# Fitting a helical minibinder to a Rhizobium Rap1a-domain protein

This site on a Rap1a immunity protein domain-containing protein from Rhizobium poses a mixed chemical problem. Its N-terminal stretch is greasy, while the neighboring helices set aromatic rings and leucines among positively charged arginines. A binder has to cover the hydrophobic surface without stranding those charges. All structures and binding outcomes here are computed, not measured.

Target sequence: MRIHPLLFLAYLILPPSNSALAANFMTVEQFQALCKSDQQGATNYMAGLLDSRAYLEHRFYESIRSQPTRAASWERLRERLLPEYCIPTSSAAQVTQELCHWLDTHELKSTTSMSAAVNRAFPKKFPCPEE

Starting binder, 78 residues in three helices: SKAFIEAKIAKLSPENKKVLLPLAKKVIKIVNAELEKVMDKIEATDGGQTEQELVAKYMTLGEIFINAHNVKDAILSS

Computed backbone of the complex, before any changes:
């Protein structure tokens, strides 16, 4: 049976669906507007952002295990995107209020992504215990 | 998935495997170079929407890299 080699290869190697690094493209400016006018919206966004972090952690873990020859590259990206922090509360509303306040007292570029903003704020606000 | 790829490769004739192996190796080489370029761009950005787009590209290329390696390995082990 003859196959078209290039089409067959593409079928095997291309992802079947969107990577779920969806779509939390909110800027600091947009989030601060939510902090002032729609606290539930800010909280819902925050919960989604934290869920996407857990997804990324699993993706990096599996990627590093799956292809050791690129582990250093994956580790560099993981360290950039997933700095360590330890949120001490299960209250998404409380975490959101703390972030809203932190953004009011720290001058970030208005176009900074909320992912980057959290990665700057949360290691300082919620450091993990040593050990 | 690796098991899915292994099953598809196991059904191929030796002639088809001989054609596919060098293509898989070429894809690995190309995607590896592209992964390095995308990482360099990510490290040069300061975290805006461009970084998020580049990270999505890196993750997609990473999946392609892993899948191409699985194709190569399945052919070589068959």
């Amino acid at each position: 049976m003859r196959i078209h080699p290039l089409l067959f290869l593409a079928y095997l190697i291309l992802p079947p669906s969107n990577s779920a690094l969806a779509a939390n493209f909110m800027t600091v400016e947009q989030f601060q507007a939510l902090c002032k006018s729609d606290q539930q919206g800010a909280t819902n966004y925050m919960a989604g952002l934290l869920d996407s972090r857990a997804y990324l952690e699993h993706r990096f873990y599996e990627s590093i295990r799956s292809q050791p020859t690129r582990a250093a590259s994956w580790e560099r990206l993981r360290e950039r995107l997933l700095p360590e922090y330890c949120i001490p509360t299960s209250s998404a509303a409380q975490v959101t209020q703390e972030l809203c306040h932190w953004l009011d007292t720290h001058e970030l570029k208005s176009t900074t992504s909320m992912s980057a903003a959290v990665n700057r704020a949360f290691p300082k606000k919620f450091p993990c215990p040593e050990e | 998935s690796k098991a899915f790829i292994e099953a598809k490769i196991a059904k191929l004739s030796p002639e088809n495997k001989k054609v596919l192996l060098p293509l898989a190796k070429k894809v690995i080489k190309i995607v590896n170079a592209e992964l390095e370029k995308v990482m360099d761009k990510i490290e040069a950005t300061d975290g805006g929407q461009t970084e998020q787009e580049l990270v999505a590209k890196y993750m997609t290329l990473g999946e392609i890299f892993i899948n191409a390696h699985n194709v190569k390995d399945a052919i070589l082990s068959s």

Mutations always refer to the binder. Each variant is made from the best design so far and compared with it, and only improvements are carried forward.

## Hydrophobic packing and the Arg80 contact on the target

Does L35I+A68I tend to improve or spoil binding to the target?

Prediction: It tends to spoil it. Binder Leu35 originally rests against target Arg70, and binder Ala68 grazes target Ile13. The variant cannot be placed reliably, so its contacts are unknown. Isoleucine branches close to the backbone and may fit these helices poorly, but neither mutation can be singled out.

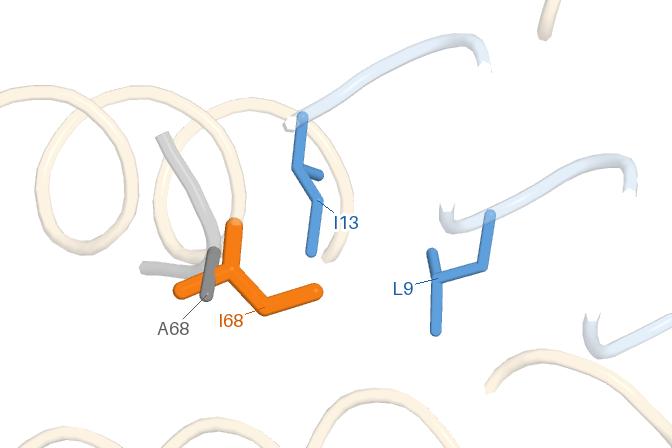
A68I near target Leu9 and Ile13, with the old side chain in gray, the new one in orange and target residues in blue. Throughout, dashed lines are the polar contacts of just the one model drawn; the text counts only contacts that most of the models share.

Does L20P+D46K+T60V+A68I improve or worsen binding?

Prediction: It worsens it greatly, and no dependable complex emerges. Beforehand, binder Leu20 nestles among target Pro5, Phe8 and Leu9, and binder Thr60 meets target Pro15. Binder Asp46 lies near target Arg80, Lys109 and Arg120. Proline could disrupt helix 2 and lysine could repel those positive neighbors, though the individual effects cannot be separated.

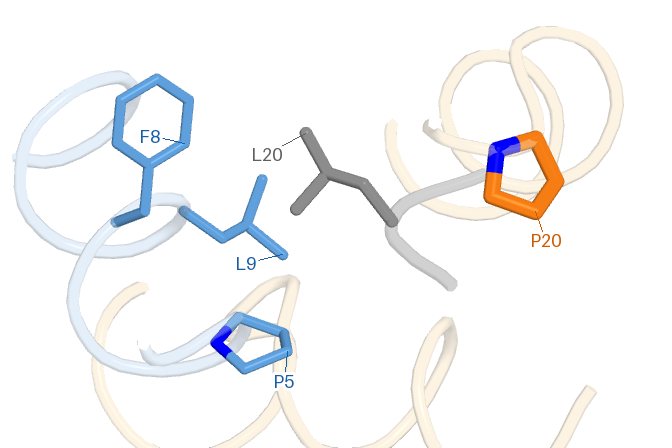
L20P, with the variant laid onto the earlier pose, beside target Pro5, Phe8 and Leu9.

Would E51K make the binder hold the target any differently?

Prediction: Yes, far more weakly. Binder Glu51, in helix 3, forms a salt bridge with target Arg80, and with lysine there the binder finds no convincing placement. This lone mutation probably turns an attraction into a repulsion.

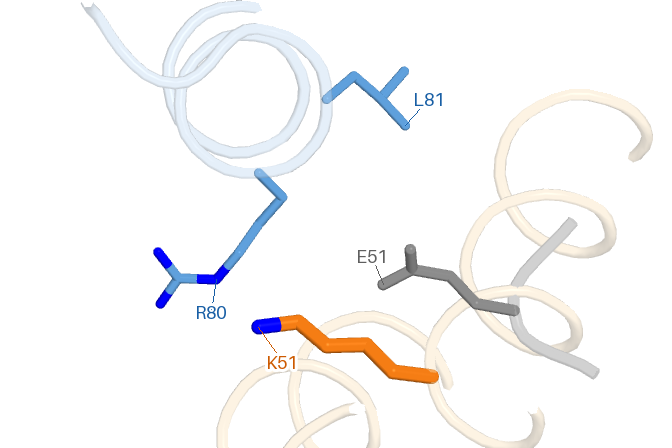
E51K beside target Arg80 and Leu81.

## The target's aromatic patch and N-terminal stretch

Does N16E+M59F make the binder stickier?

Prediction: Yes, stickier. In helix 3, binder Phe59 keeps methionine's contacts with target Arg59, Phe60 and Trp74 and also reaches target Leu56. In helix 2, binder Glu16 merely leans on target Met1, whereas asparagine hydrogen-bonded to that backbone and touched target Ile3. Binder Phe4 and Ile5 also lose target Leu12. The ring plausibly outweighs these losses by filling the patch better, although the mutations are not tested separately here. Both are carried forward.

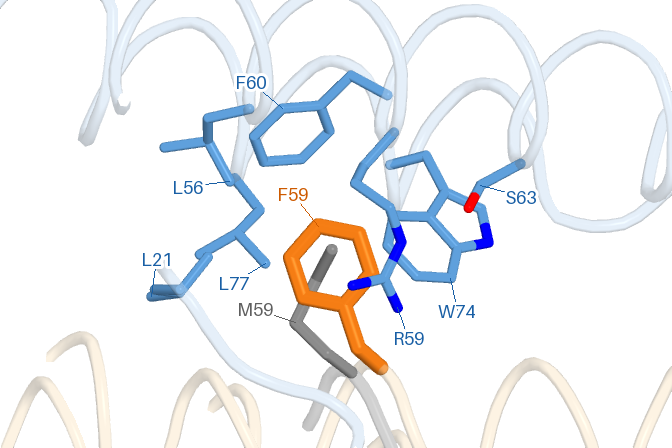
M59F among target Leu56, Arg59, Phe60 and Trp74.

Does V19L tend to help or spoil binding?

Prediction: It seems to do neither. Valine and leucine at this helix 2 position both lie against target Pro5. Binder Leu20 picks up contact with the same proline, but the longer side chain itself finds no new partner. Val19 stays.

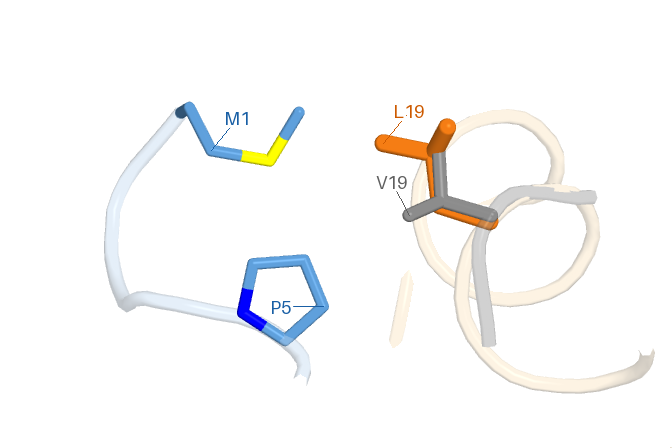
V19L near target Met1 and Pro5.

Is binding better or worse with E16Q+A24V+N32E+F59M?

Prediction: Far worse, and the binder shifts on the target. Binder Met59 touches target Leu21 and Leu56 but lacks the ring's contacts with target Arg59, Phe60 and Trp74. Binder Glu32 loses asparagine's hydrogen bond to target Arg70, which also parts from binder Leu35 and Glu36. Binder Gln16 only brushes target Ile3. New contacts, including binder Val24 against target Leu9, do not compensate, and the blame cannot be assigned to one mutation.

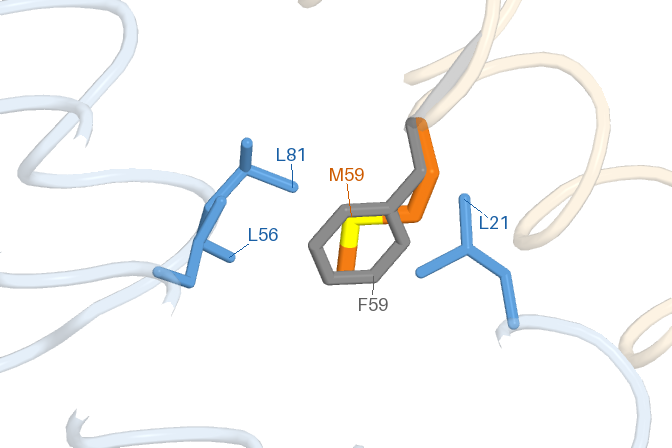
F59M, with the old binder laid onto the new pose, near target Leu21, Leu56 and Leu81.

Would the L23K+N67Y variant bind any differently from the best design so far?

Prediction: Yes, much more weakly. Binder Leu23 covers target Pro5 and Leu6, while binder Asn67 hydrogen-bonds to the backbone of target Ile13. Their replacements hardly reach the target, the binder moves, and helix 1 loses contacts. A charge on a greasy surface and a bulky ring in place of a backbone partner are both plausible causes.

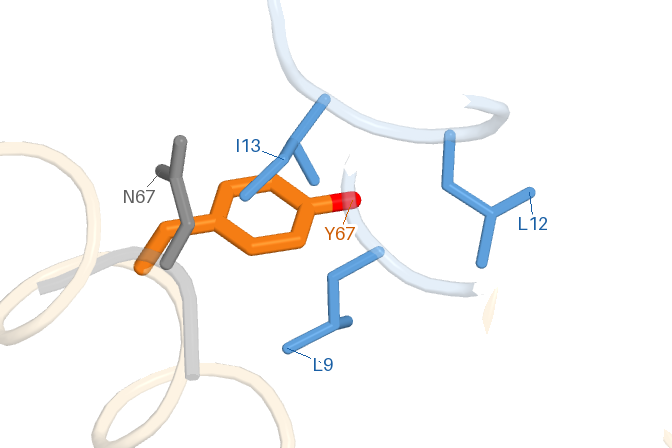
N67Y near target Leu9, Leu12 and Ile13.

## The target's arginine-rich helix

Does M39L make the binder stickier to the target?

Prediction: Yes, stickier. In helix 2, binder Met39 contacts target Leu77, whereas leucine spans target Ser73, Arg76 and Leu77. Binder Glu36 gains a hydrogen bond to target Ser73, and binder Asp40 and Asp46 gain salt bridges to target Arg76 and Lys109, respectively. Although binder Ile42 loses its packing against target Arg80, the compact leucine probably seats the helices together more snugly. M39L is carried forward.

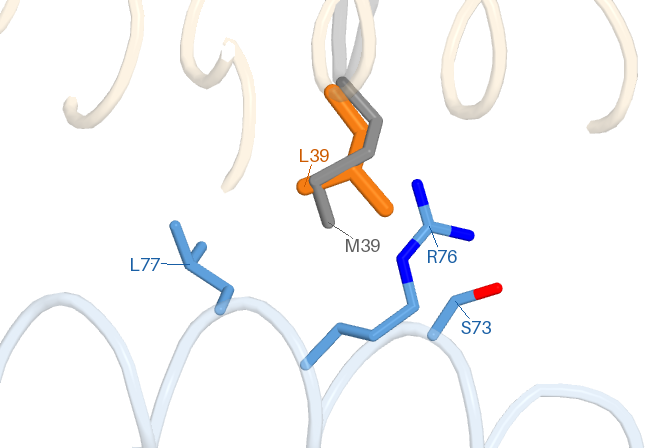
M39L against target Ser73, Arg76 and Leu77.

## Along binder helices 2 and 3

Is E16N likely to improve or spoil binding?

Prediction: Apparently neither. Binder Glu16 now only skims target Arg2. Asparagine restores the hydrogen bond to the target's Met1 backbone and the contact with its Ile3, but brings no clear gain, so Glu16 stays.

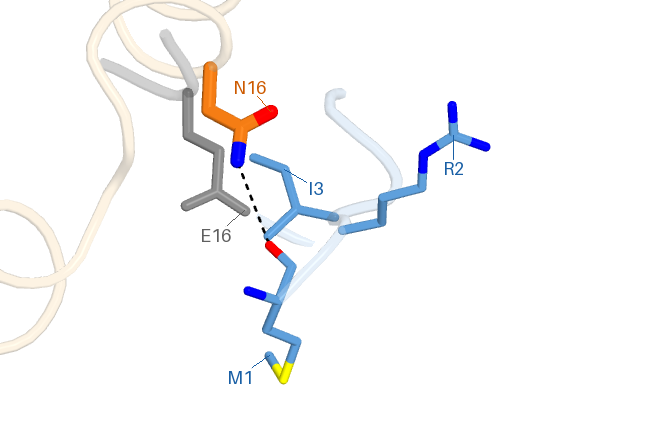
E16N beside target Met1, Arg2 and Ile3.

Does A68L improve or worsen binding?

Prediction: Neither; it looks neutral. Binder Ala68 scarcely reaches target Ile13, while leucine settles against both that residue and target Leu9, which binder Leu23 now meets too. The contacts do not explain why this added packing earns so little. Alanine stays.

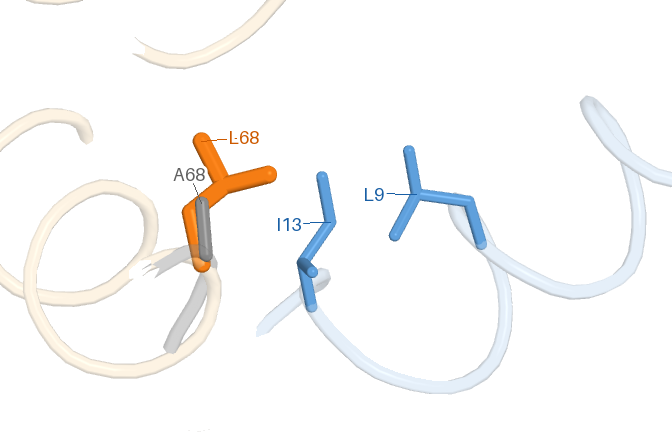
A68L beside target Leu9 and Ile13.

Would I66N change how well the binder holds on?

Prediction: No, essentially not. Binder Ile66 touches target Ser66 and Gln67, and asparagine keeps only the latter. These polar neighbors seem to have little need of a hydrophobic partner. The mutation is not kept.

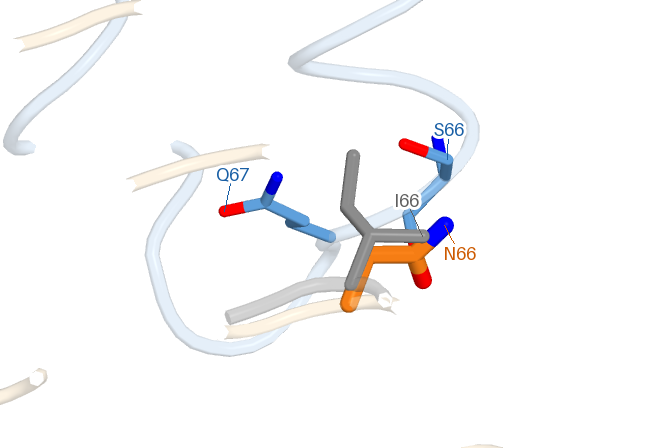
I66N near target Ser66 and Gln67.

Is the binder stickier with F59Y?

Prediction: No, far less sticky. Binder Tyr59 still meets target Leu56, Arg59, Phe60 and Trp74 but loses target Leu21, and the backbone of binder Gly47 loses a hydrogen bond to target Ser113. Tyrosine adds only a hydroxyl, so the likely cost is burying a polar group in a largely hydrophobic patch.

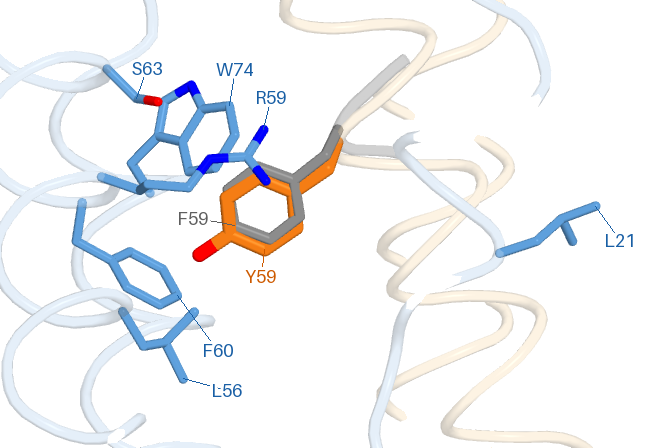
F59Y among target Leu21, Leu56, Arg59, Phe60 and Trp74.

Does E16D+L35F tend to improve or spoil binding?

Prediction: It seems to do neither. Binder Asp16 gives up glutamate's faint contact with target Arg2, and binder Phe35 lies on target Arg70 as leucine does. Binder Glu36 loses its bonds to target Arg70 and Ser73, and binder Tyr58 its hydrogen bond to that arginine, without evident net cost. Neither mutation is kept.

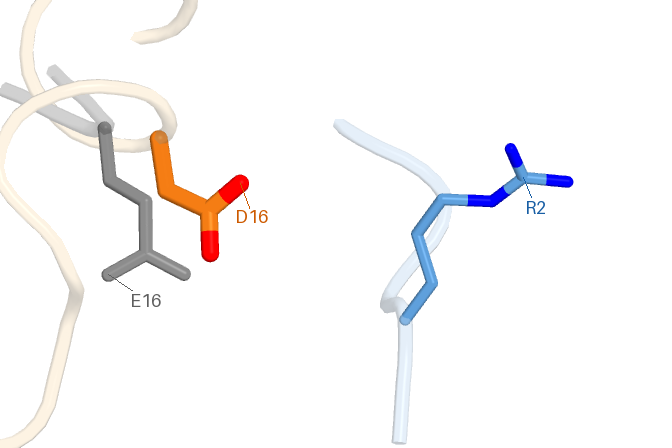
E16D near target Arg2.

Does E16N+T45S+I66N+A68L improve or worsen binding?

Prediction: It improves it. Binder Asn16 replaces a glancing contact with hydrogen bonds to the backbone of target Met1 and Ile3. Binder Leu68 covers target Leu9 and Ile13, and binder Leu12, Leu20 and Leu23 gain contacts along the same stretch. In the loop, binder Ser45 keeps threonine's backbone hydrogen bond to target Arg80, while binder Asn66 retains target Gln67.

E16N, I66N and A68L each look neutral alone, so small benefits may be adding up. T45S is not tested alone and could also contribute. All four are carried forward.

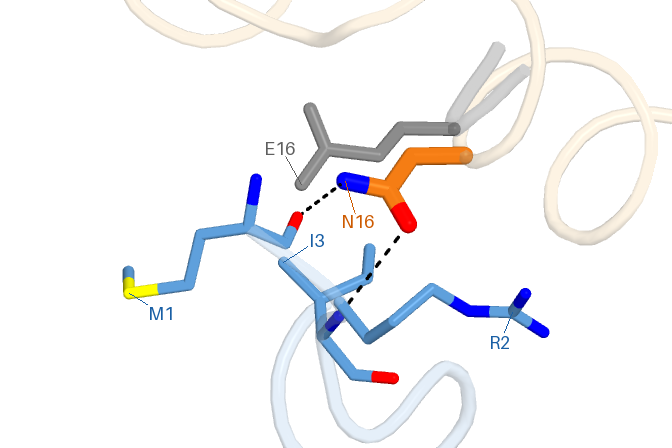
E16N with target Met1, Arg2 and Ile3.

Would L35F alone leave binding any different from that of the best design so far?

Prediction: No, essentially the same. Either side chain rests on target Arg70, whose long stem can probably accommodate both shapes. Binder Asn66 gains hydrogen bonds to target Ser66 and Gln67 without clear benefit, and Leu35 stays.

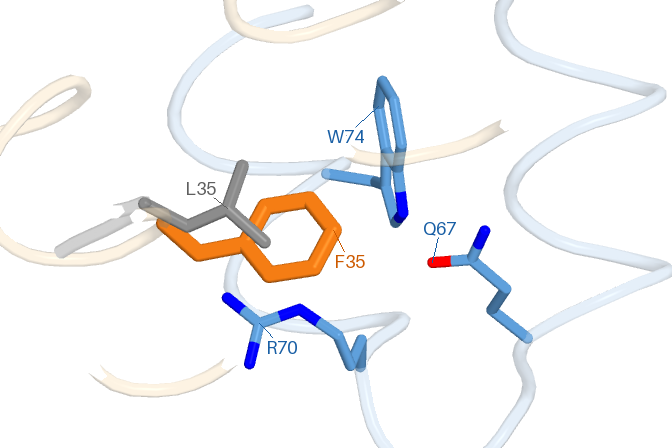
L35F near target Gln67, Arg70 and Trp74.

Does N67R make the binder stickier?

Prediction: No, about equally sticky. Binder Asn67 hydrogen-bonds to the backbone of target Ile13. Arginine bonds to that of target Leu14 instead and lies along target Ile13 and Pro15, while binder Glu63 loses its salt bridge to target Arg59. This looks like an even trade, and asparagine stays.

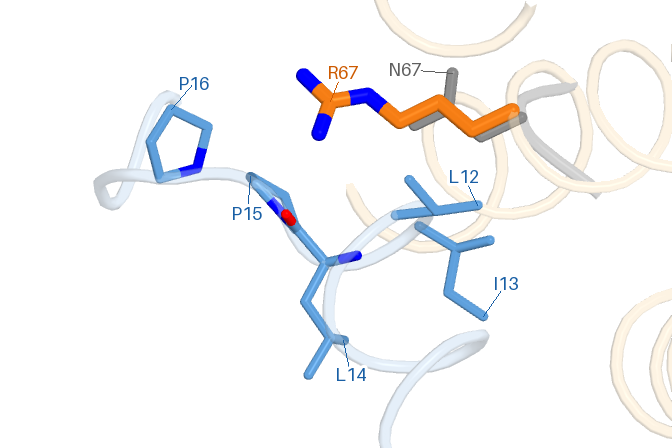
N67R beside target Ile13, Leu14 and Pro15.

Does E43P+N67D tend to help or spoil binding?

Prediction: It tends to spoil it badly, leaving no trustworthy arrangement of the complex. Beforehand, binder Glu43 forms a salt bridge with target Arg76, and binder Asn67 bonds to the target backbone. Proline removes that charge and may distort helix 2, while aspartate cannot donate a hydrogen bond as asparagine does. Either or both could be responsible.

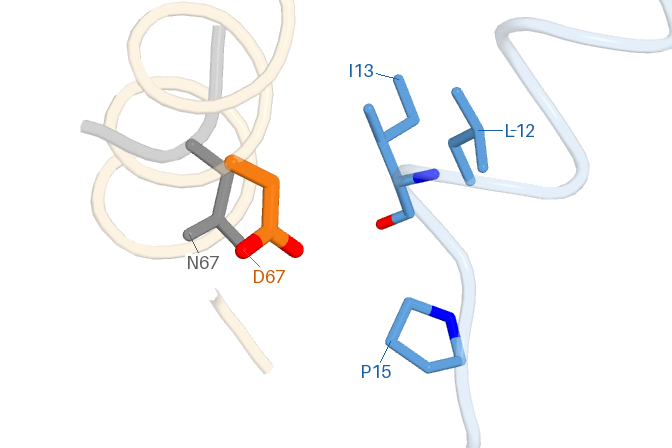
N67D near target Leu12, Ile13 and Pro15.

## Charged side chains on the binder's helices

Is binding improved or worsened by K8R+E63Q?

Prediction: Neither; it looks neutral. In helix 1, binder Lys8 touches target Tyr11 and Leu12, and arginine keeps only the leucine. Binder Gln63 stays against target Pro15 but gives up glutamate's salt bridge to target Arg59, suggesting that this pairing is dispensable. Neither mutation is kept.

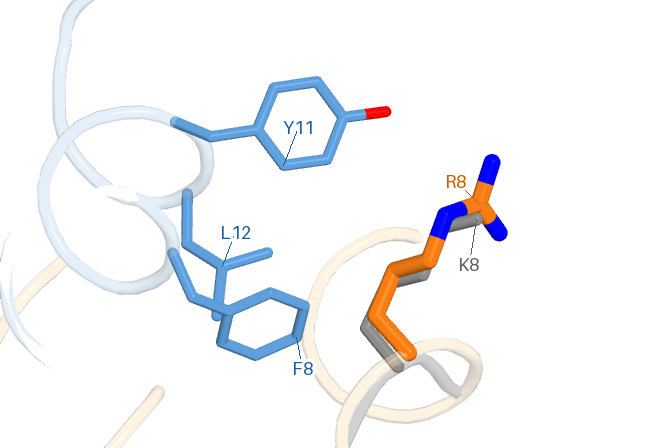
K8R near target Phe8, Tyr11 and Leu12.

Would K41E make the binder bind any differently?

Prediction: No, essentially no differently. Neither lysine nor glutamate at this helix 2 position has a lasting contact with the target, which probably explains why reversing the charge matters so little. Lysine stays.

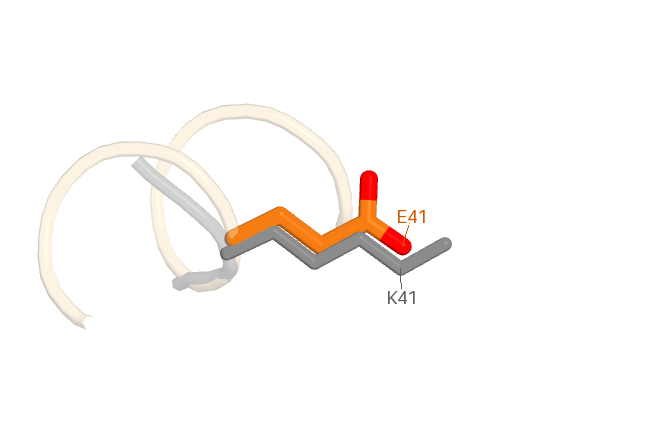
K41E, with no target residue close enough to be drawn.

## The whole interface

The best design overall carries M39L+T45S+M59F+I66N+A68L, with position 16 back at its original asparagine. It is predicted to bind far better than the starting design, and its interface is modelled with confidence.

Final sequence: SKAFIEAKIAKLSPENKKVLLPLAKKVIKIVNAELEKVLDKIEASDGGQTEQELVAKYFTLGEIFNNLHNVKDAILSS

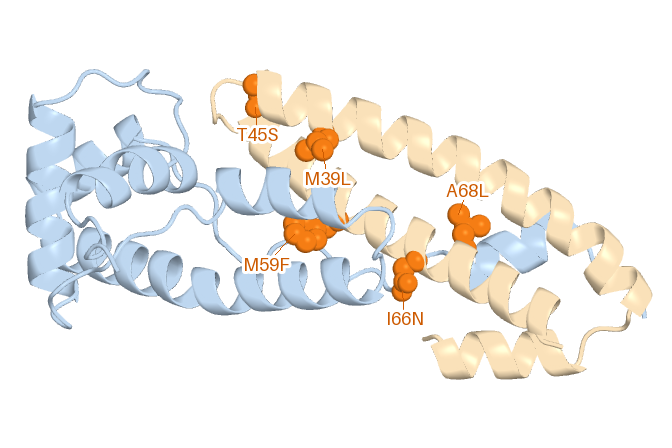
The final complex, with the target in pale blue, the binder in pale orange and side chains that differ from the start as orange spheres.

The predictions favor well-fitted hydrophobic side chains against the target's helices: phenylalanine at binder position 59, facing target Leu56, Phe60 and Trp74, and leucine at binder position 39, facing target Leu77. Along the target's N-terminal stretch they favor leucines at binder positions 20, 23 and 68, with hydrogen-bond donors at 16 and 67 to meet the exposed backbone. The support for these last positions comes mainly from combined mutations.

Acidic binder residues complete the modelled interface, with Glu36, Glu43, Asp46 and Glu51 pairing with target Arg70, Arg76, Lys109 and Arg80, respectively. The evidence is most direct for Glu51. Binder positions 8, 19, 41, 63 and 66 tolerate the alternatives tried, and 35 accepts leucine or phenylalanine.

The predictions argue most clearly against lysine at binder position 51 and tyrosine at 59. Less directly, they disfavor proline in helix 2, lysine at 23, tyrosine or aspartate at 67, and isoleucines together at 35 and 68.